The target is an ABM domain-containing protein.

Target sequence: MLIQTRSMVIEKGHSDKVLERFNGPTPVVDMPGLIDFSVMVNKKSKEHEEVMVLIRWESEEAWKNWEKSDAHIQGHRNKRGQEKPAYLISTTVNMYEVQTVKTGTGTVQQ

Starting nanobody (VHH), numbered sequentially rather than by an antibody scheme: QVQLVESGGGMVQPGGSLRLSCAASGFTDDGYDDAWVRRAPGKGPEWVSVIFGASGTTYYADSVKGRFTISRDNAKNTLYLQMNSLKPEDTALYYCARELNDPLSFLYYQETYWGQGTQVTVSS

This is the structural model for those sequences.
């Protein structure tokens, strides 16, 4: 199992613009071997907001198949018109090879 | 801070060869694709070639396929472009770029880091 994280540091008050982009169709969820895709927000800082995307792949091979996909290749061919949004301060991407998984067995009561 | 520095440009006659290098520093993981992009006089940027960070798979624009070869030396953190059978239309400022390799590239802005460029001039 491979986990990718994408952390986006956003100017205060603007994370909703980033989150809105995930309200539409998300073709990556149809990729073979994608387990799930989570979008998370942290607004506790006075100066910035953070949007975090956590992506779980069954294997490194599933990730490599995304690299070879038409969506990824066309992104390289069509980048000439994209501008960085002014509210996007920084992006950090990390990849983790999962070593251990422990499944919760506790019961959640209302 | 991240940095990309190109070298190896110059003047060459038609049919000649050059090898471009791009030294990367300050980058911390393998979540990137590496690319060459060129800007010819009076034209916008043209994608030339890419090498994928995880698979090492390469792709080329039709205009350079069979003549150019992209490669990467991970131990030296250096990207290369071998250019053979050069033509006058290959005259351009050549940039290396490092791009995030993630599913958001088709939904959201793809973070791209650029070098300063190295000039390639092909003329008699």
């Amino acid at each position: 199992m491979l986990i990718q994280t994408r952390s986006m540091v956003i100017e205060k008050g603007h994370s909703d613009k980033v989150l809105e982009r995930f309200n539409g169709p998300t073709p990556v969820v149809d990729m073979p071997g994608l387990i799930d895709f989570s979008v998370m927000v942290n607004k506790k800082s006075k100066e910035h907001e953070e949007v975090m995307v956590l992506i779980r792949w069954e294997s490194e091979e599933a990730w490599k198949n995304w690299e070879k996909s038409d969506a990824h290749i066309q992104g390289h061919r069509n980048k000439r018109g994209q501008e960085k949004p002014a509210y996007l301060i920084s992006t950090t991407v990390n990849m983790y090879e999962v070593q251990t998984v422990k499944t919760g067995t506790g019961t959640v009561q209302q | 801070q991240v940095q990309l520095v190109e070298s190896g440009g110059g003047m060459v006659q038609p049919g000649g060869s050059l090898r471009l290098s791009c030294a990367a520093s300050g980058f911390t993981d393998d979540g990137y694709d590496d690319a060459w992009v060129r800007r010819a006089p009076g034209k916008g940027p043209e994608w030339v070639s890419v090498i994928f960070g995880a698979s090492g798979t390469t792709y080329y624009a039709d205009s350079v396929k069979g003549r150019f070869t992209i490669s990467r030396d991970n131990a030296k953190n250096t990207l290369y472009l071998q250019m053979n059978s050069l033509k006058p239309e290959d005259t351009a400022l050549y940039y290396c770029a490092r791009e995030l390799n993630d599913p958001l590239s088709f939904l959201y802005y793809q973070e791209t880091y650029w070098g300063q460029g190295t000039q390639v001039t092909v003329s008699s």

Every structure and effect described here is computed, and none has been confirmed by experiment.

## Mutant 1: positions 29, 99 and 108

Asp29Glu/Glu99Lys/Tyr108Ser scores far below the starting design, which remains the incumbent, the best design so far. In the binder's CDR3, Glu99 forms a salt bridge with target Lys79, and Tyr108 lies against target Met8, Val18 and Arg21; Asp29 in CDR1 is peripheral. The mutant cannot be placed reliably. Charge reversal and loss of the ring are both plausible causes, but their effects cannot be separated.

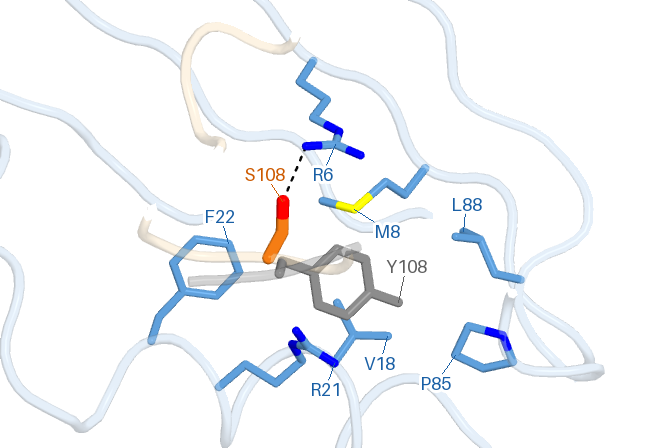
Tyr108Ser near target Met8, Val18 and Arg21, with the old side chain in gray, the new one in orange and target residues in blue. Throughout, dashed lines are the polar contacts of just the one model drawn; a bond that most other predictions lack is treated as absent in the text.

## Mutant 2: position 54

Ala54Tyr scores level with the incumbent and is not kept. This CDR2 alanine touches target Lys64, and its backbone hydrogen-bonds to target Glu67. Tyrosine preserves both interactions, reaches target Leu2, Trp63 and Met95, and hydrogen-bonds to target Glu60. There appears to be room for a ring, although the added contact brings no predicted benefit.

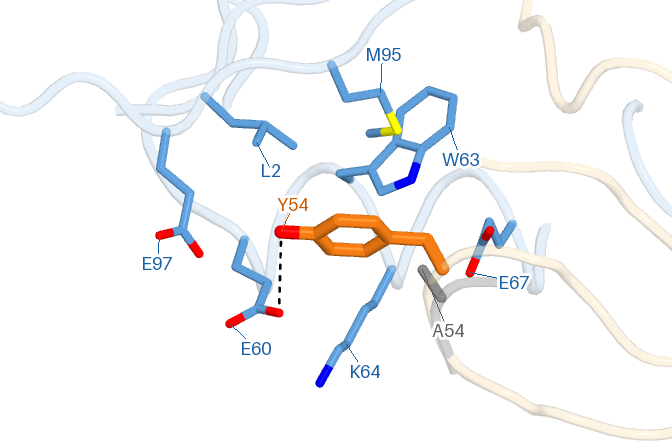
Ala54Tyr among target Leu2, Glu60, Trp63, Lys64 and Met95.

## Mutant 3: position 55

Ser55Arg is predicted to impair binding. The binder's serine rests against target Lys64 and hydrogen-bonds to target Glu67 through both backbone and hydroxyl. No dependable complex emerges with arginine, which probably cannot reproduce the short hydroxyl bond and would bring positive charge close to the target lysine.

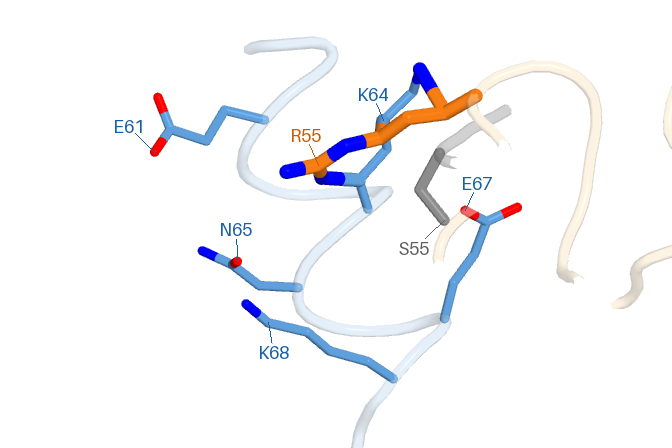
Ser55Arg beside target Lys64, Glu67 and Lys68.

## Mutant 4: position 109

Tyr109Asn is expected to reduce affinity. The binder's tyrosine lies along a target loop comprising Glu83, Lys84, Pro85 and Leu88. The mutant's placement is uncertain, but a small polar amide is presumably a poor substitute for a broad ring against proline and leucine.

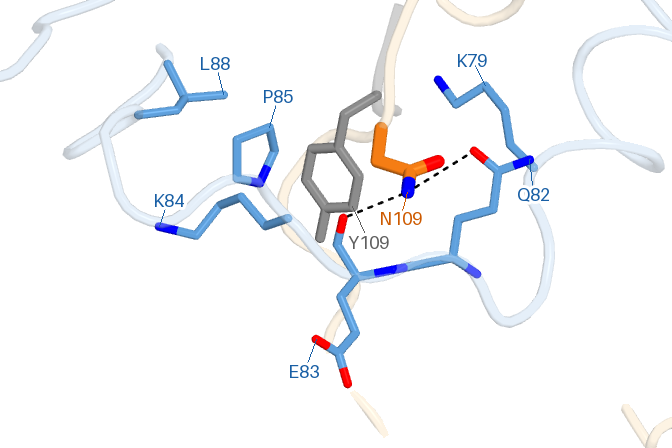
Tyr109Asn with target Glu83, Lys84, Pro85 and Leu88.

## Mutant 5: positions 50, 101 and 102

The combination Val50Thr/Asn101Phe/Asp102Ser is computed to be unfavorable. In the incumbent, Asn101 hydrogen-bonds to target Glu67 and His72, binder Asp102 pairs with target Arg6, and binder Val50 only grazes target His76. The edits remove the groups behind those polar bonds, but with no trustworthy structure and several simultaneous changes, no single loss can be blamed.

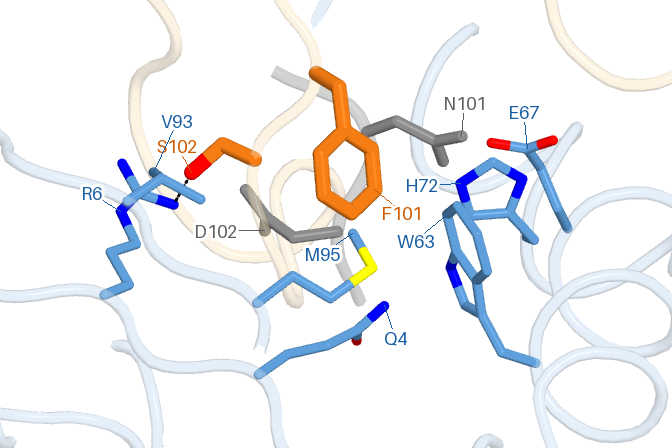
Asn101Phe/Asp102Ser near target Arg6, Trp63, Glu67 and His72.

## Mutant 6: positions 33, 101 and 107

Asp33Ala/Asn101Phe/Leu107Asp is predicted to improve binding and becomes the incumbent. Binder Ala33 gives up hydrogen bonds to target His72 and His76, but also removes a negative charge from beside target Glu67. Binder Phe101 exchanges polar bonds for packing on target Gln4, Val93 and Met95, while staying against target Trp63. Binder Asp107 loses the leucine's contact with target Thr26.

The nanobody shifts, and its Asp102 loses the salt bridge to target Arg6. Relief of charge repulsion and the new packing could each contribute, but neither is tested alone.

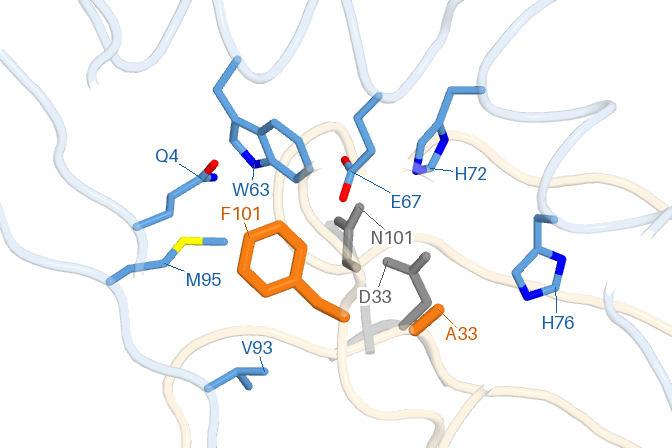
Asp33Ala/Asn101Phe with target Trp63, Glu67, His72, His76, Val93 and Met95.

## Mutant 7: position 106

Phe106Gly scores below the new incumbent. Here the binder's ring sits against target Phe22 and Thr26, whereas glycine offers a backbone hydrogen bond to target Lys79. Binder Asp102 recovers its salt bridge to target Arg6, yet in this background the gains seem not to repay the lost aromatic packing.

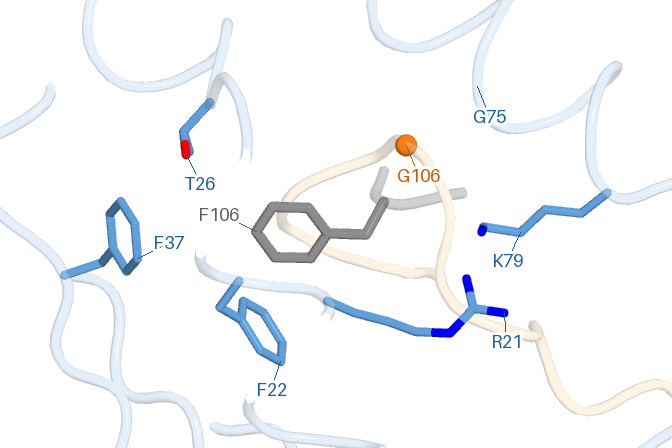
Phe106Gly near target Phe22, Thr26 and Lys79.

## Mutant 8: positions 31, 102 and 104

A large drop in affinity is expected for Gly31Leu/Asp102Lys/Leu104Arg, which finds no well-defined binding mode. Binder Gly31 makes little contact, but binder Asp102 sits by target Arg6 and Lys79, and binder Leu104 nestles against target Phe22, Phe37 and Ile55. Lysine would face like charges, and arginine would carry a charge into a hydrophobic patch; either could be costly.

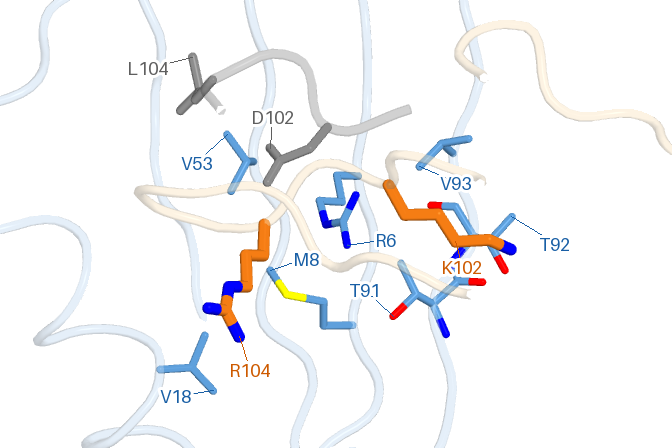
Asp102Lys/Leu104Arg, laid onto the incumbent's pose, with target Arg6, Met8, Val53 and Val93.

## Mutant 9: position 52

Phe52Leu is computed to be strongly unfavorable. The CDR2 phenylalanine spans target Glu67, His72, Ile73 and His76, and of these leucine reaches only Glu67. Binder Tyr59 also parts from target Arg77. Hydrophobicity alone appears insufficient on this helical surface, where a flat ring can lie against the histidines.

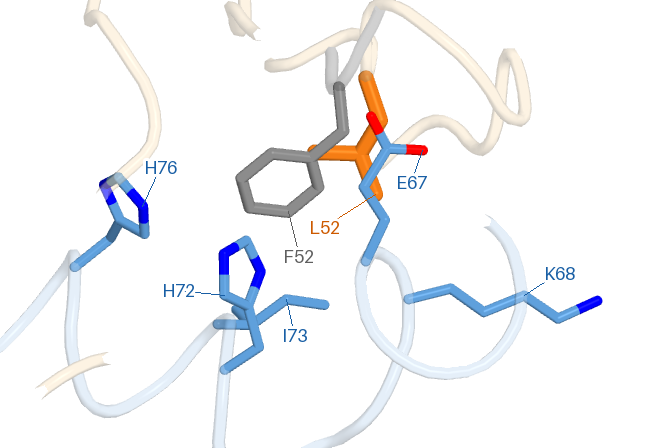
Phe52Leu beside target Glu67, His72, Ile73 and His76.

## Mutant 10: positions 30, 52 and 55

Asp30Ala/Phe52Ile/Ser55Gly scores far below the incumbent. The edits shorten a side chain that touches target Met95, remove the ring from target His72 and His76, and delete the hydroxyl that bonds to target Glu67. The new contacts cannot be assigned with confidence, though the result agrees with the sensitivity already seen at binder position 52.

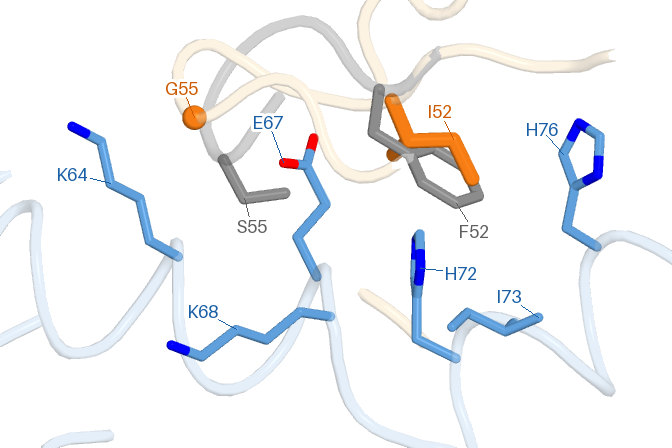
Phe52Ile/Ser55Gly, superimposed on the incumbent's pose, with target Glu67, His72, Ile73 and His76.

## Mutant 11: positions 52, 55 and 108

Phe52Ile/Ser55Asp/Tyr108Pro is predicted to impair binding severely. Without a reliable complex, the causes can only be inferred. Besides losing its Phe52 ring, the binder would present an aspartate to target Glu67. Proline would also remove the tyrosine's packing on target Arg21 and constrain the CDR3 backbone.

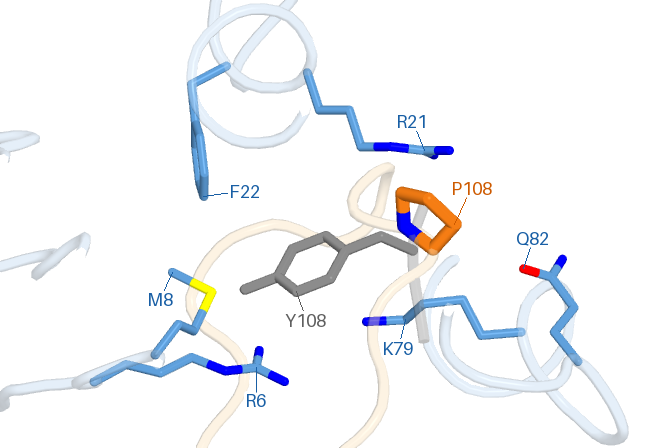
Tyr108Pro near target Arg6, Met8, Arg21 and Phe22.

## Mutant 12: position 52

On its own, Phe52Trp is expected to reduce affinity greatly, and it leaves the nanobody's position unresolved. Tryptophan is aromatic, but its larger indole may not fit where phenylalanine meets target Glu67, His72, Ile73 and His76. Together with the leucine result, this suggests a site that selects for both size and shape.

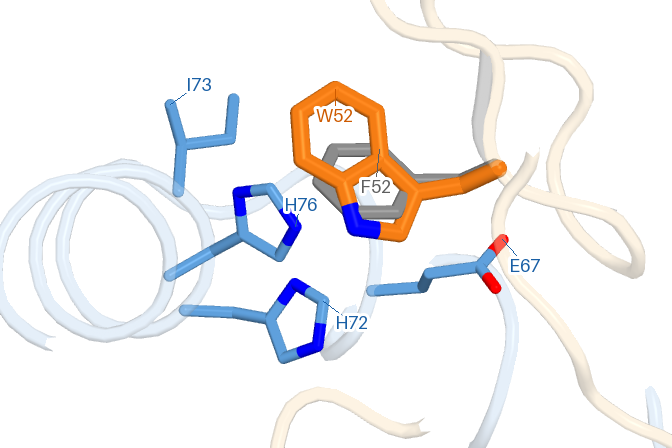
Phe52Trp, laid onto the incumbent's pose, among target Glu67, His72, Ile73 and His76.

## Mutant 13: position 54

Ala54Gly scores above the incumbent and is carried forward. Glycine loses the methyl contact with target Trp63 but retains the backbone hydrogen bond to target Glu67. Binder Ser55 gains contact with target Lys68, and binder Tyr109 with target Gln82, while binder Phe52 leaves target Ile73. These small exchanges do not clearly explain the gain; glycine's backbone freedom may let CDR2 settle more comfortably.

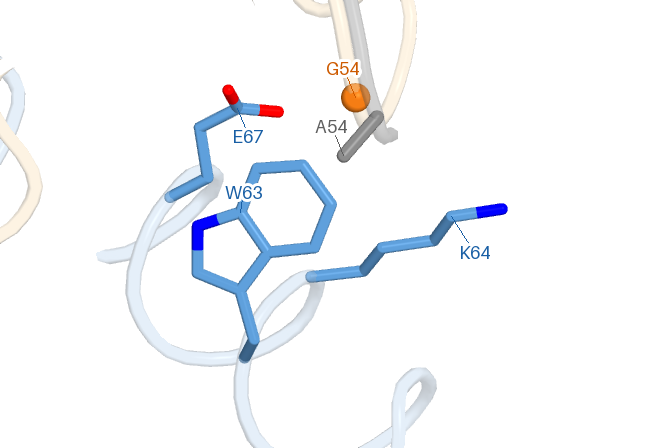
Ala54Gly beside target Trp63, Lys64 and Glu67.

## Mutant 14: positions 52, 54 and 59

Phe52Ile/Gly54Glu/Tyr59Leu is computed to be highly unfavorable. In a shifted pose, binder Ile52 retains only target His76, and binder Leu59 lacks the tyrosine's hydrogen bond to that histidine. Binder Glu54 forms a salt bridge with target Lys64 but approaches the like charge of target Glu60. Binder positions 54 and 55 both lose hydrogen bonding to target Glu67, so the damage seems spread across CDR2.

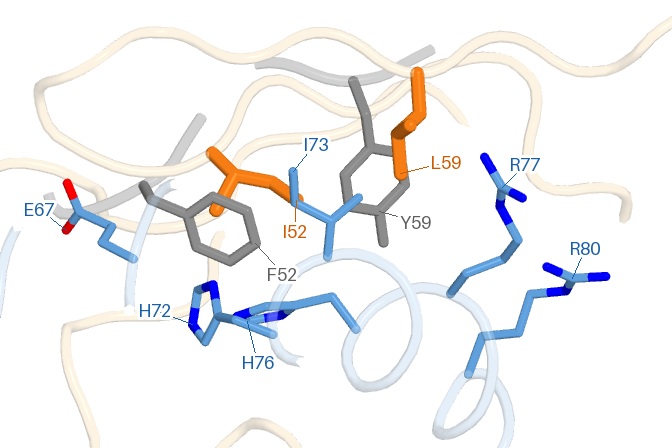
Phe52Ile/Tyr59Leu with target Glu67, His72, Ile73, His76, Arg77 and Arg80.

## Mutant 15: positions 31, 53 and 106

Gly31Asp/Gly53Glu/Phe106Asn scores far below the incumbent. Binder Asp31 puts a negative charge near target Glu67, and binder Glu53 brushes the same residue. Binder Asn106 hydrogen-bonds to target Thr26, where the ring previously rested, and touches target Phe22. Repulsion from the target glutamate is a reasonable explanation, although the acidic edits are not isolated.

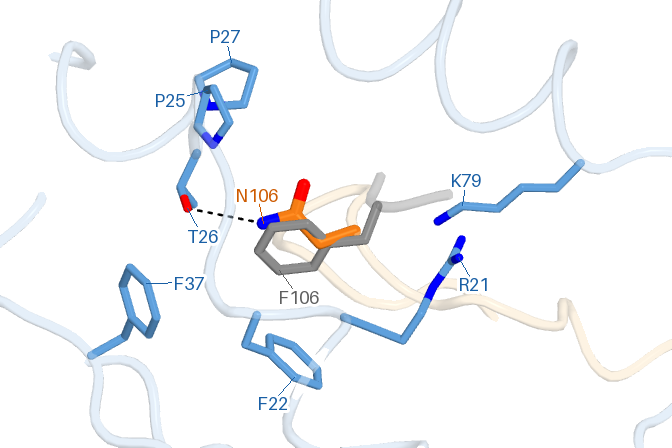
Phe106Asn near target Phe22, Thr26 and Pro27.

## Mutant 16: position 54

Gly54Glu alone is predicted to impair binding sharply. The glutamate keeps the backbone bond to target Glu67 and adds packing on target Trp63 and Met95, but its carboxylate lies near target Glu60. Since the bulkier tyrosine is tolerated here in the starting design, charge is a likelier cause than size.

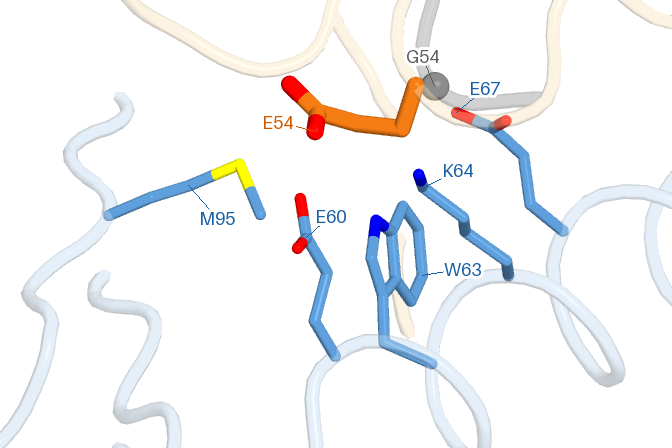
Gly54Glu among target Glu60, Trp63, Lys64, Glu67 and Met95.

## Mutant 17: position 106

In the current background, Phe106Gly leaves predicted binding essentially unchanged, and the incumbent stays. The binder's ring now rests only on target Thr26, and glycine merely skims target Gly75 and Lys79. In mutant 7 the ring being removed also lies against target Phe22, which may be why the same edit costs more there.

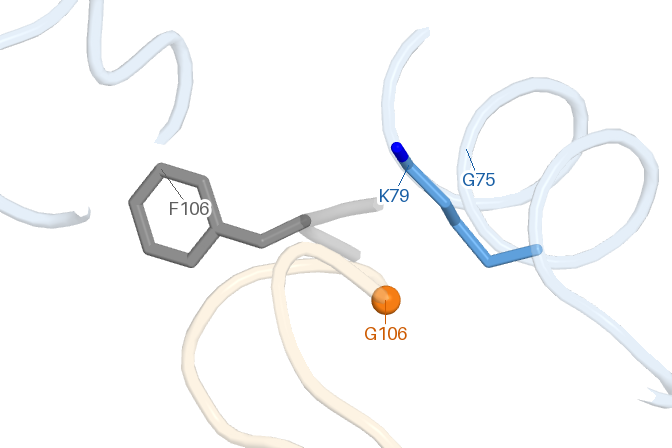
Phe106Gly near target Gly75 and Lys79, with the incumbent laid onto the mutant's pose.

## Mutant 18: positions 52, 101 and 102

Affinity is expected to fall steeply with Phe52Gln/Phe101Met/Asp102Gln. Binder Gln52 hydrogen-bonds to the backbone of target Glu67 but abandons target His72 and His76. Binder Met101 moves to those histidines, leaving target Gln4, Trp63, Val93 and Met95. Binder Gln102 hydrogen-bonds to target Arg6 but cannot form the aspartate's salt bridges with target Arg6 and Lys79. Lost ring packing and lost charge pairing may both contribute.

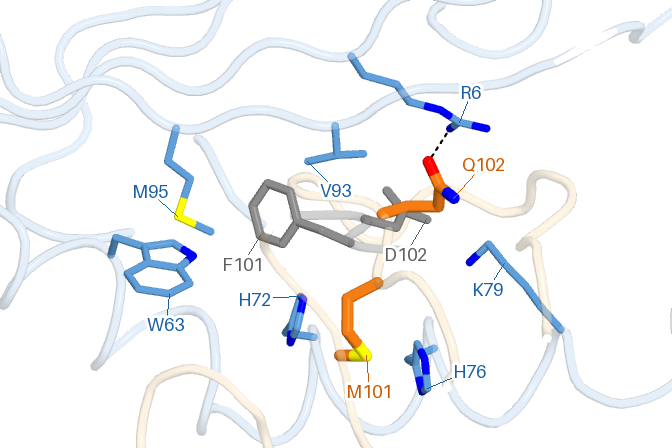
Phe101Met/Asp102Gln with target Arg6, Trp63, His72, His76 and Lys79.

## Mutant 19: positions 101, 106 and 107

Phe101Asn/Phe106Gly/Asp107Leu is expected to enhance affinity and replaces the incumbent. Binder Asn101 trades much of the ring's packing for hydrogen bonds to target Glu67, His72 and His76. Binder Leu107 meets target Pro27 and makes a backbone hydrogen bond to target Arg21, which the aspartate scarcely reached. Binder Gly106 makes little contact, while CDR1 engages more of the target strand from Thr92 to Asn94.

Because Phe106Gly alone is neutral in this background, the gain probably involves one or both of the other edits, perhaps helped by a more flexible loop.

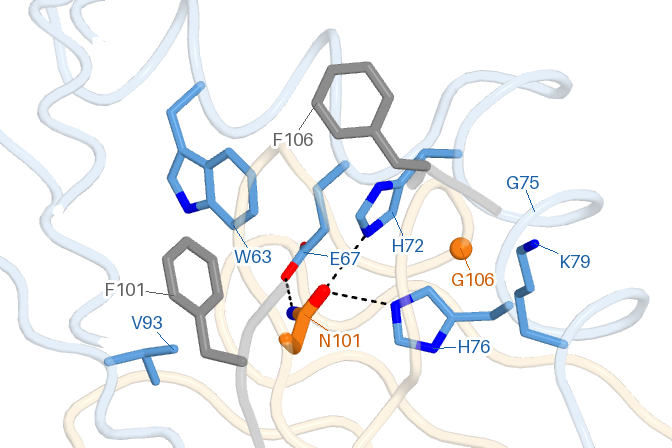
Phe101Asn/Phe106Gly near target Trp63, Glu67, His72, Gly75 and His76.

## The final design

Mutant 19 is the best of the series, scoring far above the start with a confidently predicted interface. Its Asn101 and Leu107 match the starting sequence, so the net change is Asp33Ala/Ala54Gly/Phe106Gly.

Final sequence: QVQLVESGGGMVQPGGSLRLSCAASGFTDDGYADAWVRRAPGKGPEWVSVIFGGSGTTYYADSVKGRFTISRDNAKNTLYLQMNSLKPEDTALYYCARELNDPLSGLYYQETYWGQGTQVTVSS

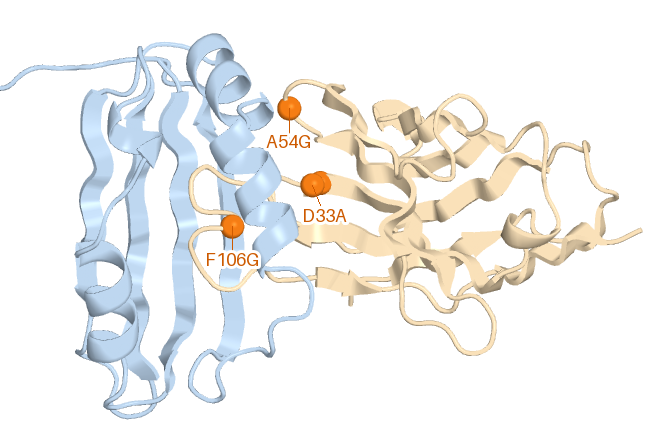
The whole final complex, with the target in pale blue, the binder in pale orange and the side chains that differ from the start as orange spheres.

## What the target asks of a binder

Against the target's helical surface at Glu67, His72 and His76, the predictions most clearly favor phenylalanine at binder position 52, where both leucine and tryptophan score far lower. Nearby in the binder they favor glycine at 54 and serine at 55, both hydrogen-bonded to target Glu67. The best design also has a small neutral residue at 33 and a hydrogen-bonding asparagine at 101, though support for these comes only from combined edits.

In CDR3, the favored binder keeps a tyrosine at 109 against the target loop around Pro85. With less direct evidence, it keeps an acid at 102 for target Arg6, another at 99 for target Lys79 or Arg80, a hydrophobic leucine at 104 for target Phe22 and Phe37, and a ring at 108 for target Arg21. The value of a ring at binder position 106 depends on the surrounding sequence.

The predictions argue against acidic side chains near target Glu60 or Glu67, arginine at binder position 55 and, more tentatively, positive charge at binder positions 99, 102 and 104. Extra bulk at binder position 54 adds contacts without predicted gain: matching shape and charge appears to matter more than enlarging the interface.